The binder covered a patch of a response regulator from a Chloroflexota bacterium, where a helix with exposed greasy side chains lies beside a proline-containing loop, with charged residues around the rim.

Target sequence, possibly a single domain: MATIVFCEDQGVVRELIWVAMKPTPHLIKVAADGQEGLELIVRMRPQLIVTDVVMPRMGGFKLAAAVRHAASLRHIPIVFMTASLQPDEIGQFAAHGAIAHIAKPFSPNELRETISDVLTGTRQHMDARFATVR

Starting design, a 75-residue minibinder: MDLDSFSRKQRIDLLAFAHLKVLFPGKEELNEGRVRRTLNSMSDEDLREWVHAVVRVLAPESEEFREQLEKVGNQ

The two are predicted to dock like this:
């Protein structure tokens, strides 16, 4: 069981995340923007952060930068959710310390599998895989 | 309506509509070709699970989605 903080600004997408994660043993907290997300992260110290890139007030890149600059938080893995497949944007994920990304649209199973891989450290991935859109 | 009896085509059509028109309207990076390519790569089991999730979340919130659900289910 792990605590996972999601950041997603669309209410119906947040509900889909809840539904997708329901069969897992994890404790899910879902924030509507990066500022609310950061507040949850500071308070709850999650084992994983999953964030959309584009959000009001504080986007995912700015959230990731804040997490990486805080000594007590910088170890927490970050996964970006994105509709973009542009190589330069994917490269920015690594620059912000993200360990993986999830392309929209994503299935419930893909979300759960990515989270499981990150949490167990069972990622048999080269750096080139992280840079590759999927 | 019996979502478990939907064909693969019905599931893909409904999910594509949900993503393109309701969840991510006007998002240029998420066009019909890309959405359908992703959906067509999925197993029947994953599509079925996703249809149930999308209906549960969107049917109460979107008249446009409810109309499409009826059209797809009645084909």
């Amino acid at each position: 069981m792990a605590t996972i903080v999601f950041c997603e600004d669309q209410g119906v997408v947040r509900e889909l995340i809840w539904v997708a994660m329901k069969p897992t043993p994890h404790l899910i907290k879902v924030a509507a923007d990066g500022q609310e997300g950061l507040e949850l992260i500071v308070r709850m110290r999650p084992q994983l952060i999953v964030t959309d890139v584009v959000m009001p007030r504080m986007g995912g890149f700015k959230l990731a930068a804040a997490v990486r600059h805080a000594a007590s938080l910088r170890h927490i893995p970050i996964v970006f959710m994105t509709a973009s497949l542009q190589p330069d944007e994917i490269g920015q994920f690594a620059a912000h310390g993200a360990i993986a990304h999830i392309a929209k649209p994503f299935s419930p199973n893909e979300l759960r599998e990515t989270i499981s891989d990150v949490l167990t450290g069972t990622r048999q991935h080269m750096d080139a895989r992280f840079a590759t859109v999927r | 309506m019996d979502l478990d009896s939907f064909s693969r085509k019905q599931r893909i059509d409904l999910l594509a509509f949900a993503h393109l028109k309701v969840l991510f309207p006007g998002k240029e990076e998420l066009n019909e070709g890309r959405v359908r390519r992703t959906l067509n790569s999925m197993s029947d089991e994953d599509l079925r699970e996703w249809v149930h999730a999308v209906v549960r979340v969107l049917a109460p919130e979107s008249e446009e989605f409810r109309e499409q659900l009826e059209k797809v289910g009645n084909q």

All structures and binding outcomes here are predictions, with no laboratory measurement behind them. A script chose the mutations, and each variant was built on and compared with the best design so far, the incumbent.

## Variant 1: Arg34

Arg34 to Leu replaced a side chain in the binder's second helix that hydrogen-bonded to the backbone of target Ala83 and Lys104 and rested against Leu85. What this did, basically, was reduce predicted binding, and it was dropped. Leucine only grazed Ala83, probably because it is shorter and cannot donate side-chain hydrogen bonds.

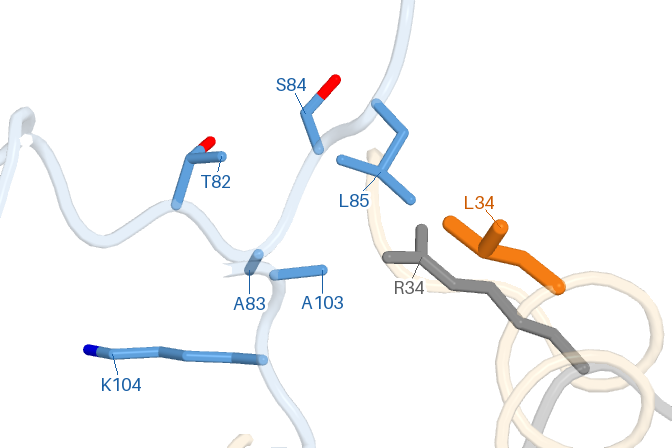
Arg34 to Leu near target Ala83, Leu85 and Lys104, with the old side chain gray, the new one orange and target residues blue. Each close-up shows one of several predicted models, with close polar atoms joined by dashes; the text goes by what most predictions agree on, which may be fewer bonds.

## Variant 2: Asp46, Glu49 and Trp50

Asp46 to Met, Glu49 to Tyr and Trp50 to Met all altered the third helix. Asp46 had touched target Asn109, Glu49 had met Pro108 and paired with Arg112, and Trp50 had covered Pro105 through Pro108. Predicted binding deteriorated sharply versus the incumbent. The discarded variant had no reliable placement on the target. Losing a broad ring and a salt bridge together may have been too much.

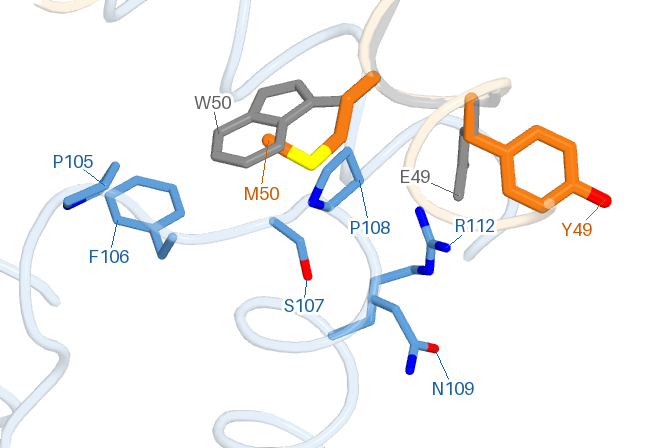
Trp50 to Met and Glu49 to Tyr, overlaid on the earlier pose beside target Pro105 through Asn109 and Arg112.

## Variant 3: Asp46 and Glu61

Asp46 to Ser and Glu61 to Ala removed two acids, one against target Asn109 and one in a loop brushing Val12. The pair was a loss for predicted binding and was not kept. The binder's position was again uncertain, leaving no contacts to explain the result.

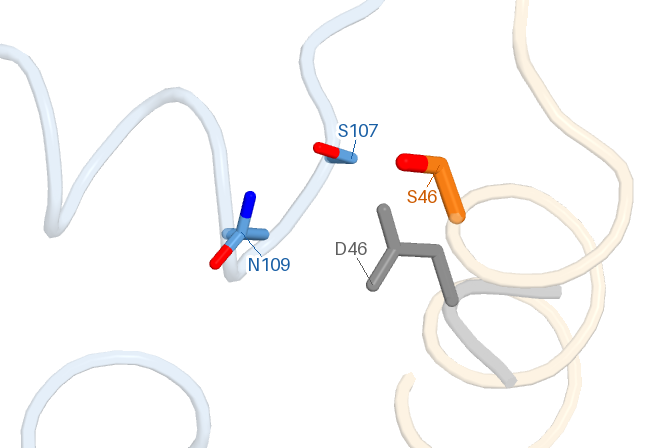
Asp46 to Ser beside target Ser107 and Asn109.

## Variant 4: Glu29, Arg34 and Trp50

Glu29 to Gly, in the second helix, came with Arg34 to His and Trp50 to Tyr. The old residues had touched, respectively, target Ala83 and Ser84, Ala83, Leu85 and Lys104, and the Pro105 loop. Together they left predicted binding as it was, so the incumbent stayed.

The binder shifted. Gly29 made only faint contact, His34 met target Ala103 and hydrogen-bonded to Pro105's backbone, and Tyr50 lay against Val12 and Leu16. New contacts apparently offset lost ones.

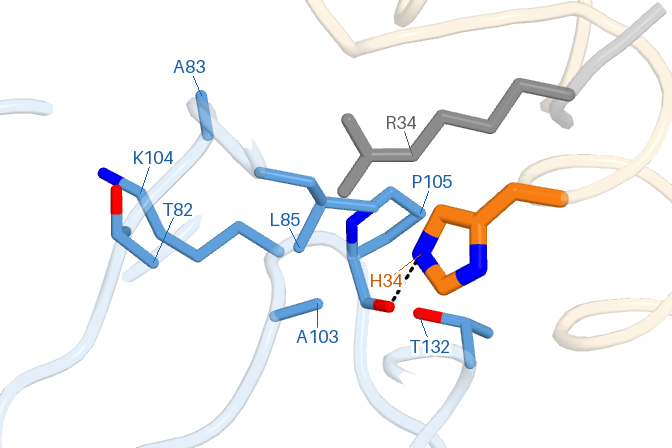
Arg34 to His among target Ala83, Ala103, Lys104 and Pro105.

## Variant 5: Phe24

Phe24 to Thr shrank a loop residue that had pressed against target Gln10, Val13 and Lys104. Predicted binding improved greatly, and this became the incumbent.

Threonine itself made no lasting contact, but the binder moved. Its Thr38 gained target Phe106 and Ser107, and its Met42 reached Pro108, while Leu23 and Glu29 gave up contacts. Removing the ring from that spot probably let the binder settle better along the proline loop.

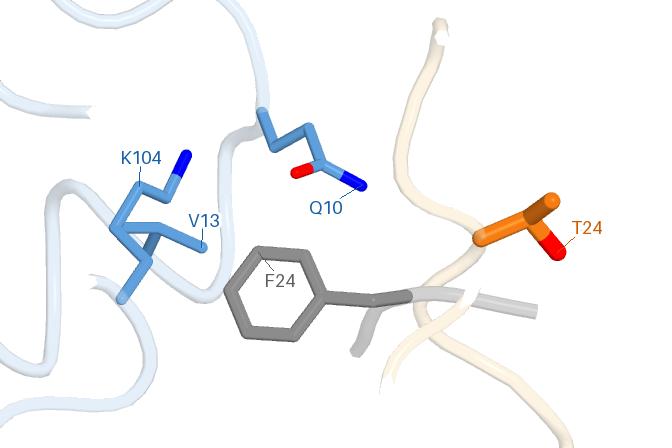
Phe24 to Thr beside target Gln10, Val13 and Lys104.

## Variant 6: His19 and Val35

His19 to Phe changed a first-helix residue that skimmed target Leu16 and Pro105, and Val35 to Thr changed a second-helix residue touching Pro105. The pair was a gain for predicted binding and was carried forward. Phe19 sat firmly against both nonpolar partners, while Thr35 kept valine's contact. The greasier ring is a plausible cause, though neither mutation was tested alone.

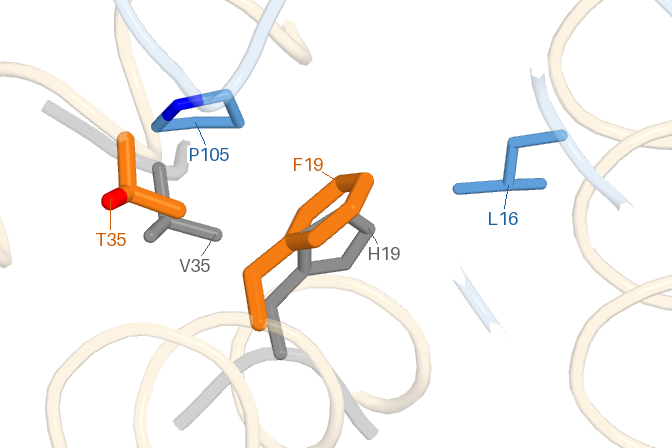
His19 to Phe and Val35 to Thr near target Leu16 and Pro105.

## Variant 7: Arg34, Val54 and Leu58

Arg34 to Trp gave up the hydrogen bonds to target Ala83 and Lys104, while Val54 to Thr and Leu58 to Met altered two third-helix neighbors of target Val12. What they did, in effect, was leave predicted binding unchanged, and none was kept. Trp34 spread over Leu85, Ala103 and Pro105, and the other two still touched Val12. A broad ring may compensate for arginine's bonds in a way leucine could not.

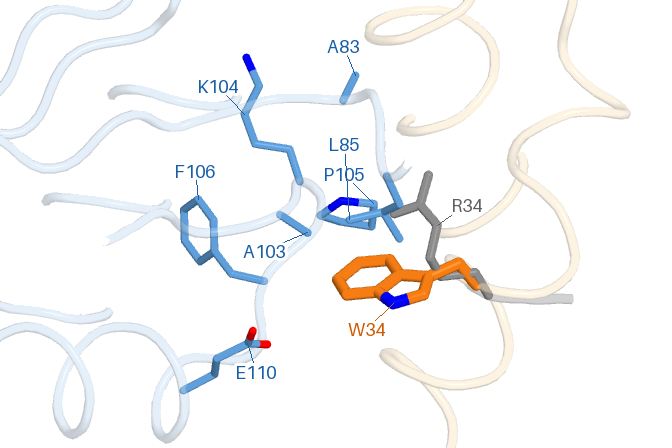
Arg34 to Trp near target Leu85, Ala103, Lys104 and Pro105.

## Variant 8: Arg56

Arg56 to Ile replaced a third-helix residue that by now formed a salt bridge with target Glu15. Predicted binding fell steeply against the incumbent, which stayed. Isoleucine found no stable partner, and the binder's Leu58 lost target Val12. The charge pair probably held this end of the helix down.

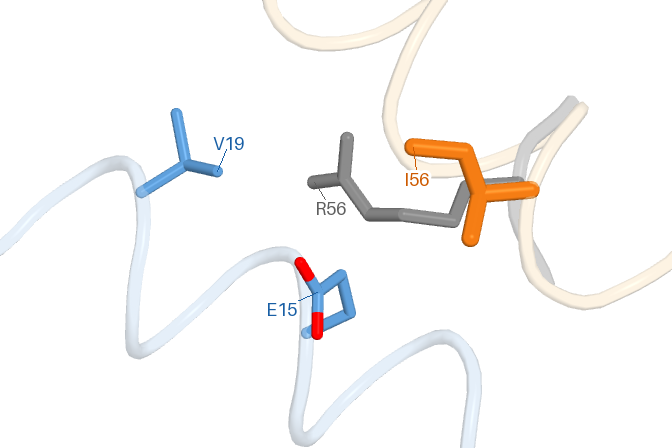
Arg56 to Ile near target Glu15 and Val19.

## Variant 9: Glu49

Glu49 to Gln removed the charge from a residue that now only brushed target Val19. It was neutral for predicted binding and was not adopted. Glutamine made the same faint contact. With the original Arg112 salt bridge already gone, the charge seemingly had little to do.

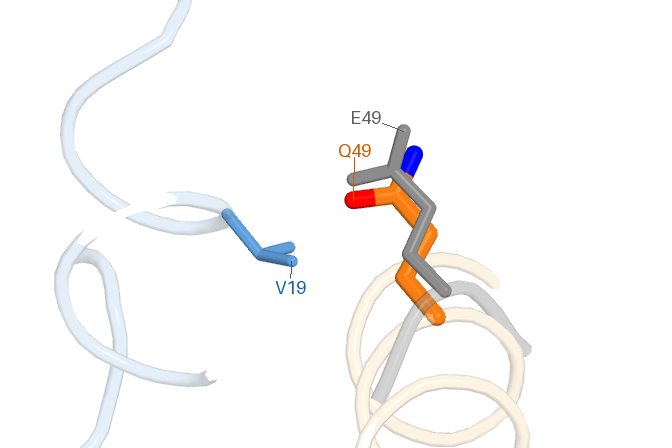
Glu49 to Gln beside target Val19.

## Variant 10: Leu23, Glu49 and Arg56

Leu23 to Glu changed a first-helix residue lightly touching target Gln10 and Val13. With it came Glu49 to Lys, near target Val19, and Arg56 to Leu, at the Glu15 salt bridge. Their net effect was to lower predicted binding, and the incumbent stood.

Glu23 paired with target Lys104 but also came close to the acidic Glu8 and Asp52. Lys49 leaned on Val19, and Leu56 hardly reached Glu15. Charge repulsion and the broken bridge could both have contributed.

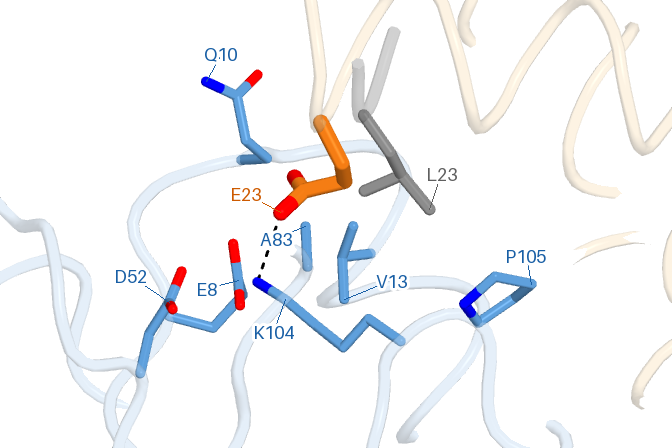
Leu23 to Glu among target Glu8, Val13, Asp52 and Lys104.

## Variant 11: Phe19, Val22 and Asp46

Phe19 to Leu trimmed the ring on target Leu16 and Pro105, Val22 to Ser changed a first-helix residue with no regular partner, and Asp46 to Glu lengthened an acid beside Pro108. Predicted binding held steady, so the incumbent remained. Leu19 loosened its hold, while Ser22 made a backbone hydrogen bond to target Gln10 and Glu46 reached Arg112. The changes may have canceled out.

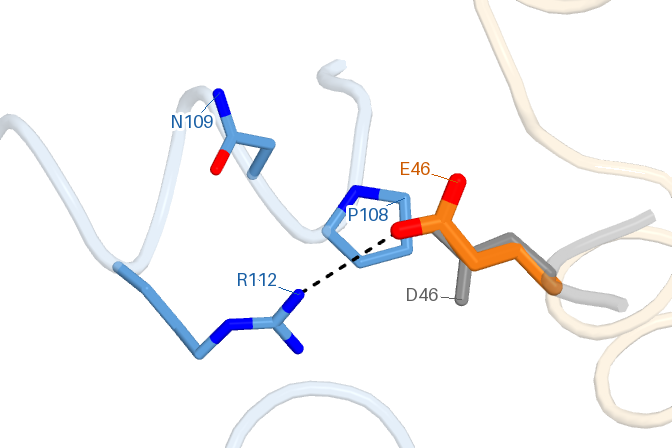
Asp46 to Glu near target Pro108, Asn109 and Arg112.

## Variant 12: Val22, Thr24 and Met42

Val22 to Ile enlarged that idle residue, Thr24 to Phe restored a ring where threonine skimmed target Ala83, and Met42 to Ile altered a loop residue on Ser107 and Pro108. The trio was a gain for predicted binding and became the incumbent.

Ile22 touched target Gln10 and Val12, with a backbone hydrogen bond to Gln10, and Ile42 kept methionine's partners. Phe24 now lay on Ala83 and Pro105, away from its original site, suggesting that the earlier trouble was the ring's placement. Elsewhere, the binder's Asp46 paired with target Arg112, and Trp50 hydrogen-bonded to Leu16's backbone. No single mutation could be credited.

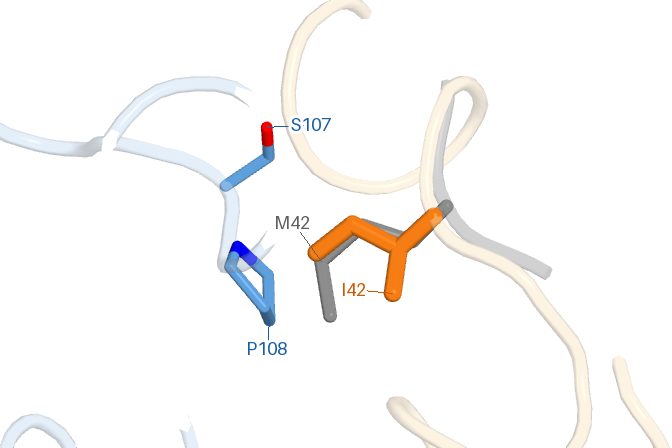
Met42 to Ile against target Ser107 and Pro108.

## Variant 13: Thr38 and Asp46

Thr38 to Val removed a hydroxyl from the second helix, facing target Pro105, Phe106 and Ser107, and Asp46 to Glu extended the acid at Pro108 and Arg112. What the pair did was weaken predicted binding, and it was dropped. Glu46 kept both partners, but Val38 lost Pro105, and contacts around the binder's Ile22 and Leu23 were reshuffled, hinting at a disturbed fit.

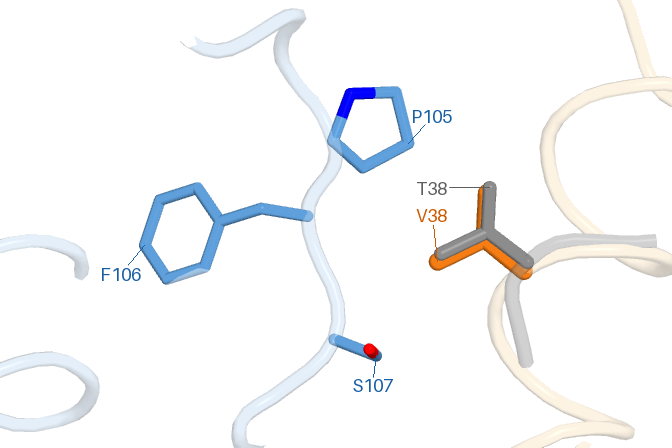
Thr38 to Val beside target Pro105, Phe106 and Ser107.

## Variant 14: Thr38, Asp46 and Val54

Thr38 to Val and Asp46 to Glu returned at the same sites, joined by Val54 to Ala, which shortened a residue now touching target Leu16. Predicted binding declined versus the incumbent, which stayed. Val38 kept all of threonine's partners this time, so losing Pro105 could not explain both results. Glu46 held its bridge, Ala54 only grazed target Val12, and the binder's Arg34 lost its bond to Ala83.

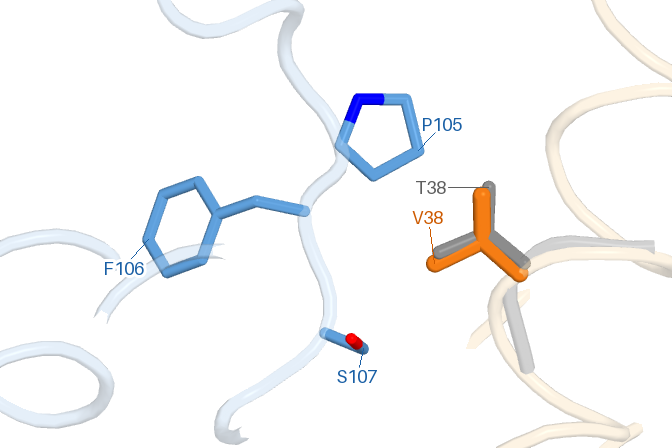
Thr38 to Val, in this triple variant, against target Pro105, Phe106 and Ser107.

## Variant 15: Arg34, Ile42 and Trp50

Arg34 to Tyr, Ile42 to Val and Trp50 to Phe came together. Arg34 had engaged target Ala83 and Leu85, Ile42 had touched Ser107 and Pro108, and Trp50 had spanned Leu16, Val19 and Phe106 through Pro108. The set was a loss for predicted binding and was discarded.

Tyr34 hydrogen-bonded to target Glu110 and Pro105's backbone, and Val42 kept its partners. Phe50 lost Phe106, Ser107 and the hydrogen bond to Leu16. Its smaller ring, lacking tryptophan's NH, is a likely but unproven cause.

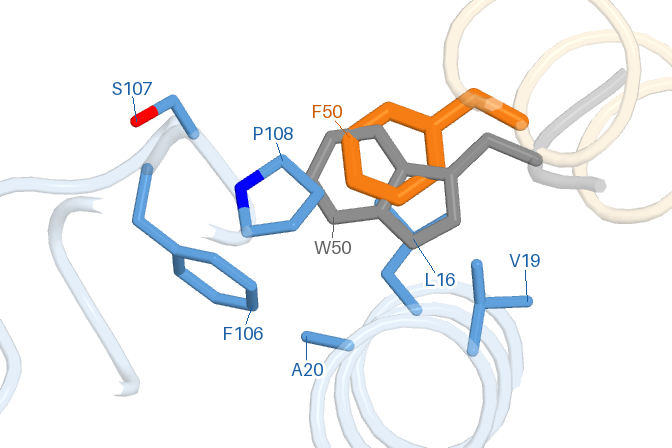
Trp50 to Phe between target Leu16, Val19 and Phe106 through Pro108.

## Variant 16: Asp46 and Val54

Asp46 to Glu, at target Pro108 and Arg112, was paired with Val54 to Ala, at Leu16. Essentially, they left predicted binding as it was, and the incumbent stayed. Glu46 preserved the salt bridge, while Ala54 skimmed Val12 and Leu16.

Variant 14 differed only by Thr38 to Val, which ties its loss to that mutation. The hydroxyl may suit the loop's polar backbone, though the contacts did not establish this.

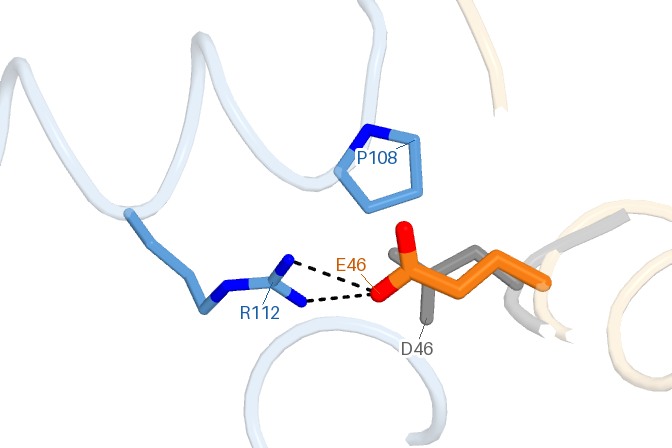
Asp46 to Glu beside target Pro108 and Arg112.

## What the target wants

Variant 12 was the best overall, with a confidently modelled interface and far better predicted binding than the start. It carried His19 to Phe, Val22 to Ile, Val35 to Thr and Met42 to Ile, with position 24 back at Phe.

Final sequence: MDLDSFSRKQRIDLLAFAFLKILFPGKEELNEGRTRRTLNSISDEDLREWVHAVVRVLAPESEEFREQLEKVGNQ

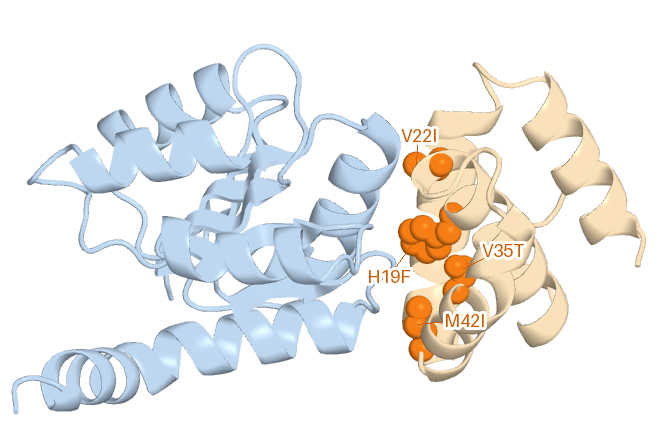
The final complex, with the target pale blue, the binder pale orange and side chains that differ from the start as orange spheres.

The predictions favor nonpolar cover for the target's helix and proline loop. In the final design, the binder's Trp50 spanned the two, Phe19 and Phe24 met target Pro105, and Ile42 lay on Pro108, while Ile22, Val57 and Leu58 surrounded target Val12.

They also favor specific polar residues on the binder: arginine at 56 for target Glu15, threonine at 38 against the loop, and an acid of either length at 46 near target Arg112. Position 34 suited arginine, though histidine and tryptophan were tolerated in combinations. Positions 49 and 54 looked forgiving in the later designs.

The predictions argue against nonpolar replacements for Arg56, valine at 38, leucine at 34, and a ring at 24 wedged against target Gln10, Val13 and Lys104. Less certainly, since these came with other mutations, they discourage Met or Phe at 50 and an acid at 23 near target Glu8 and Asp52.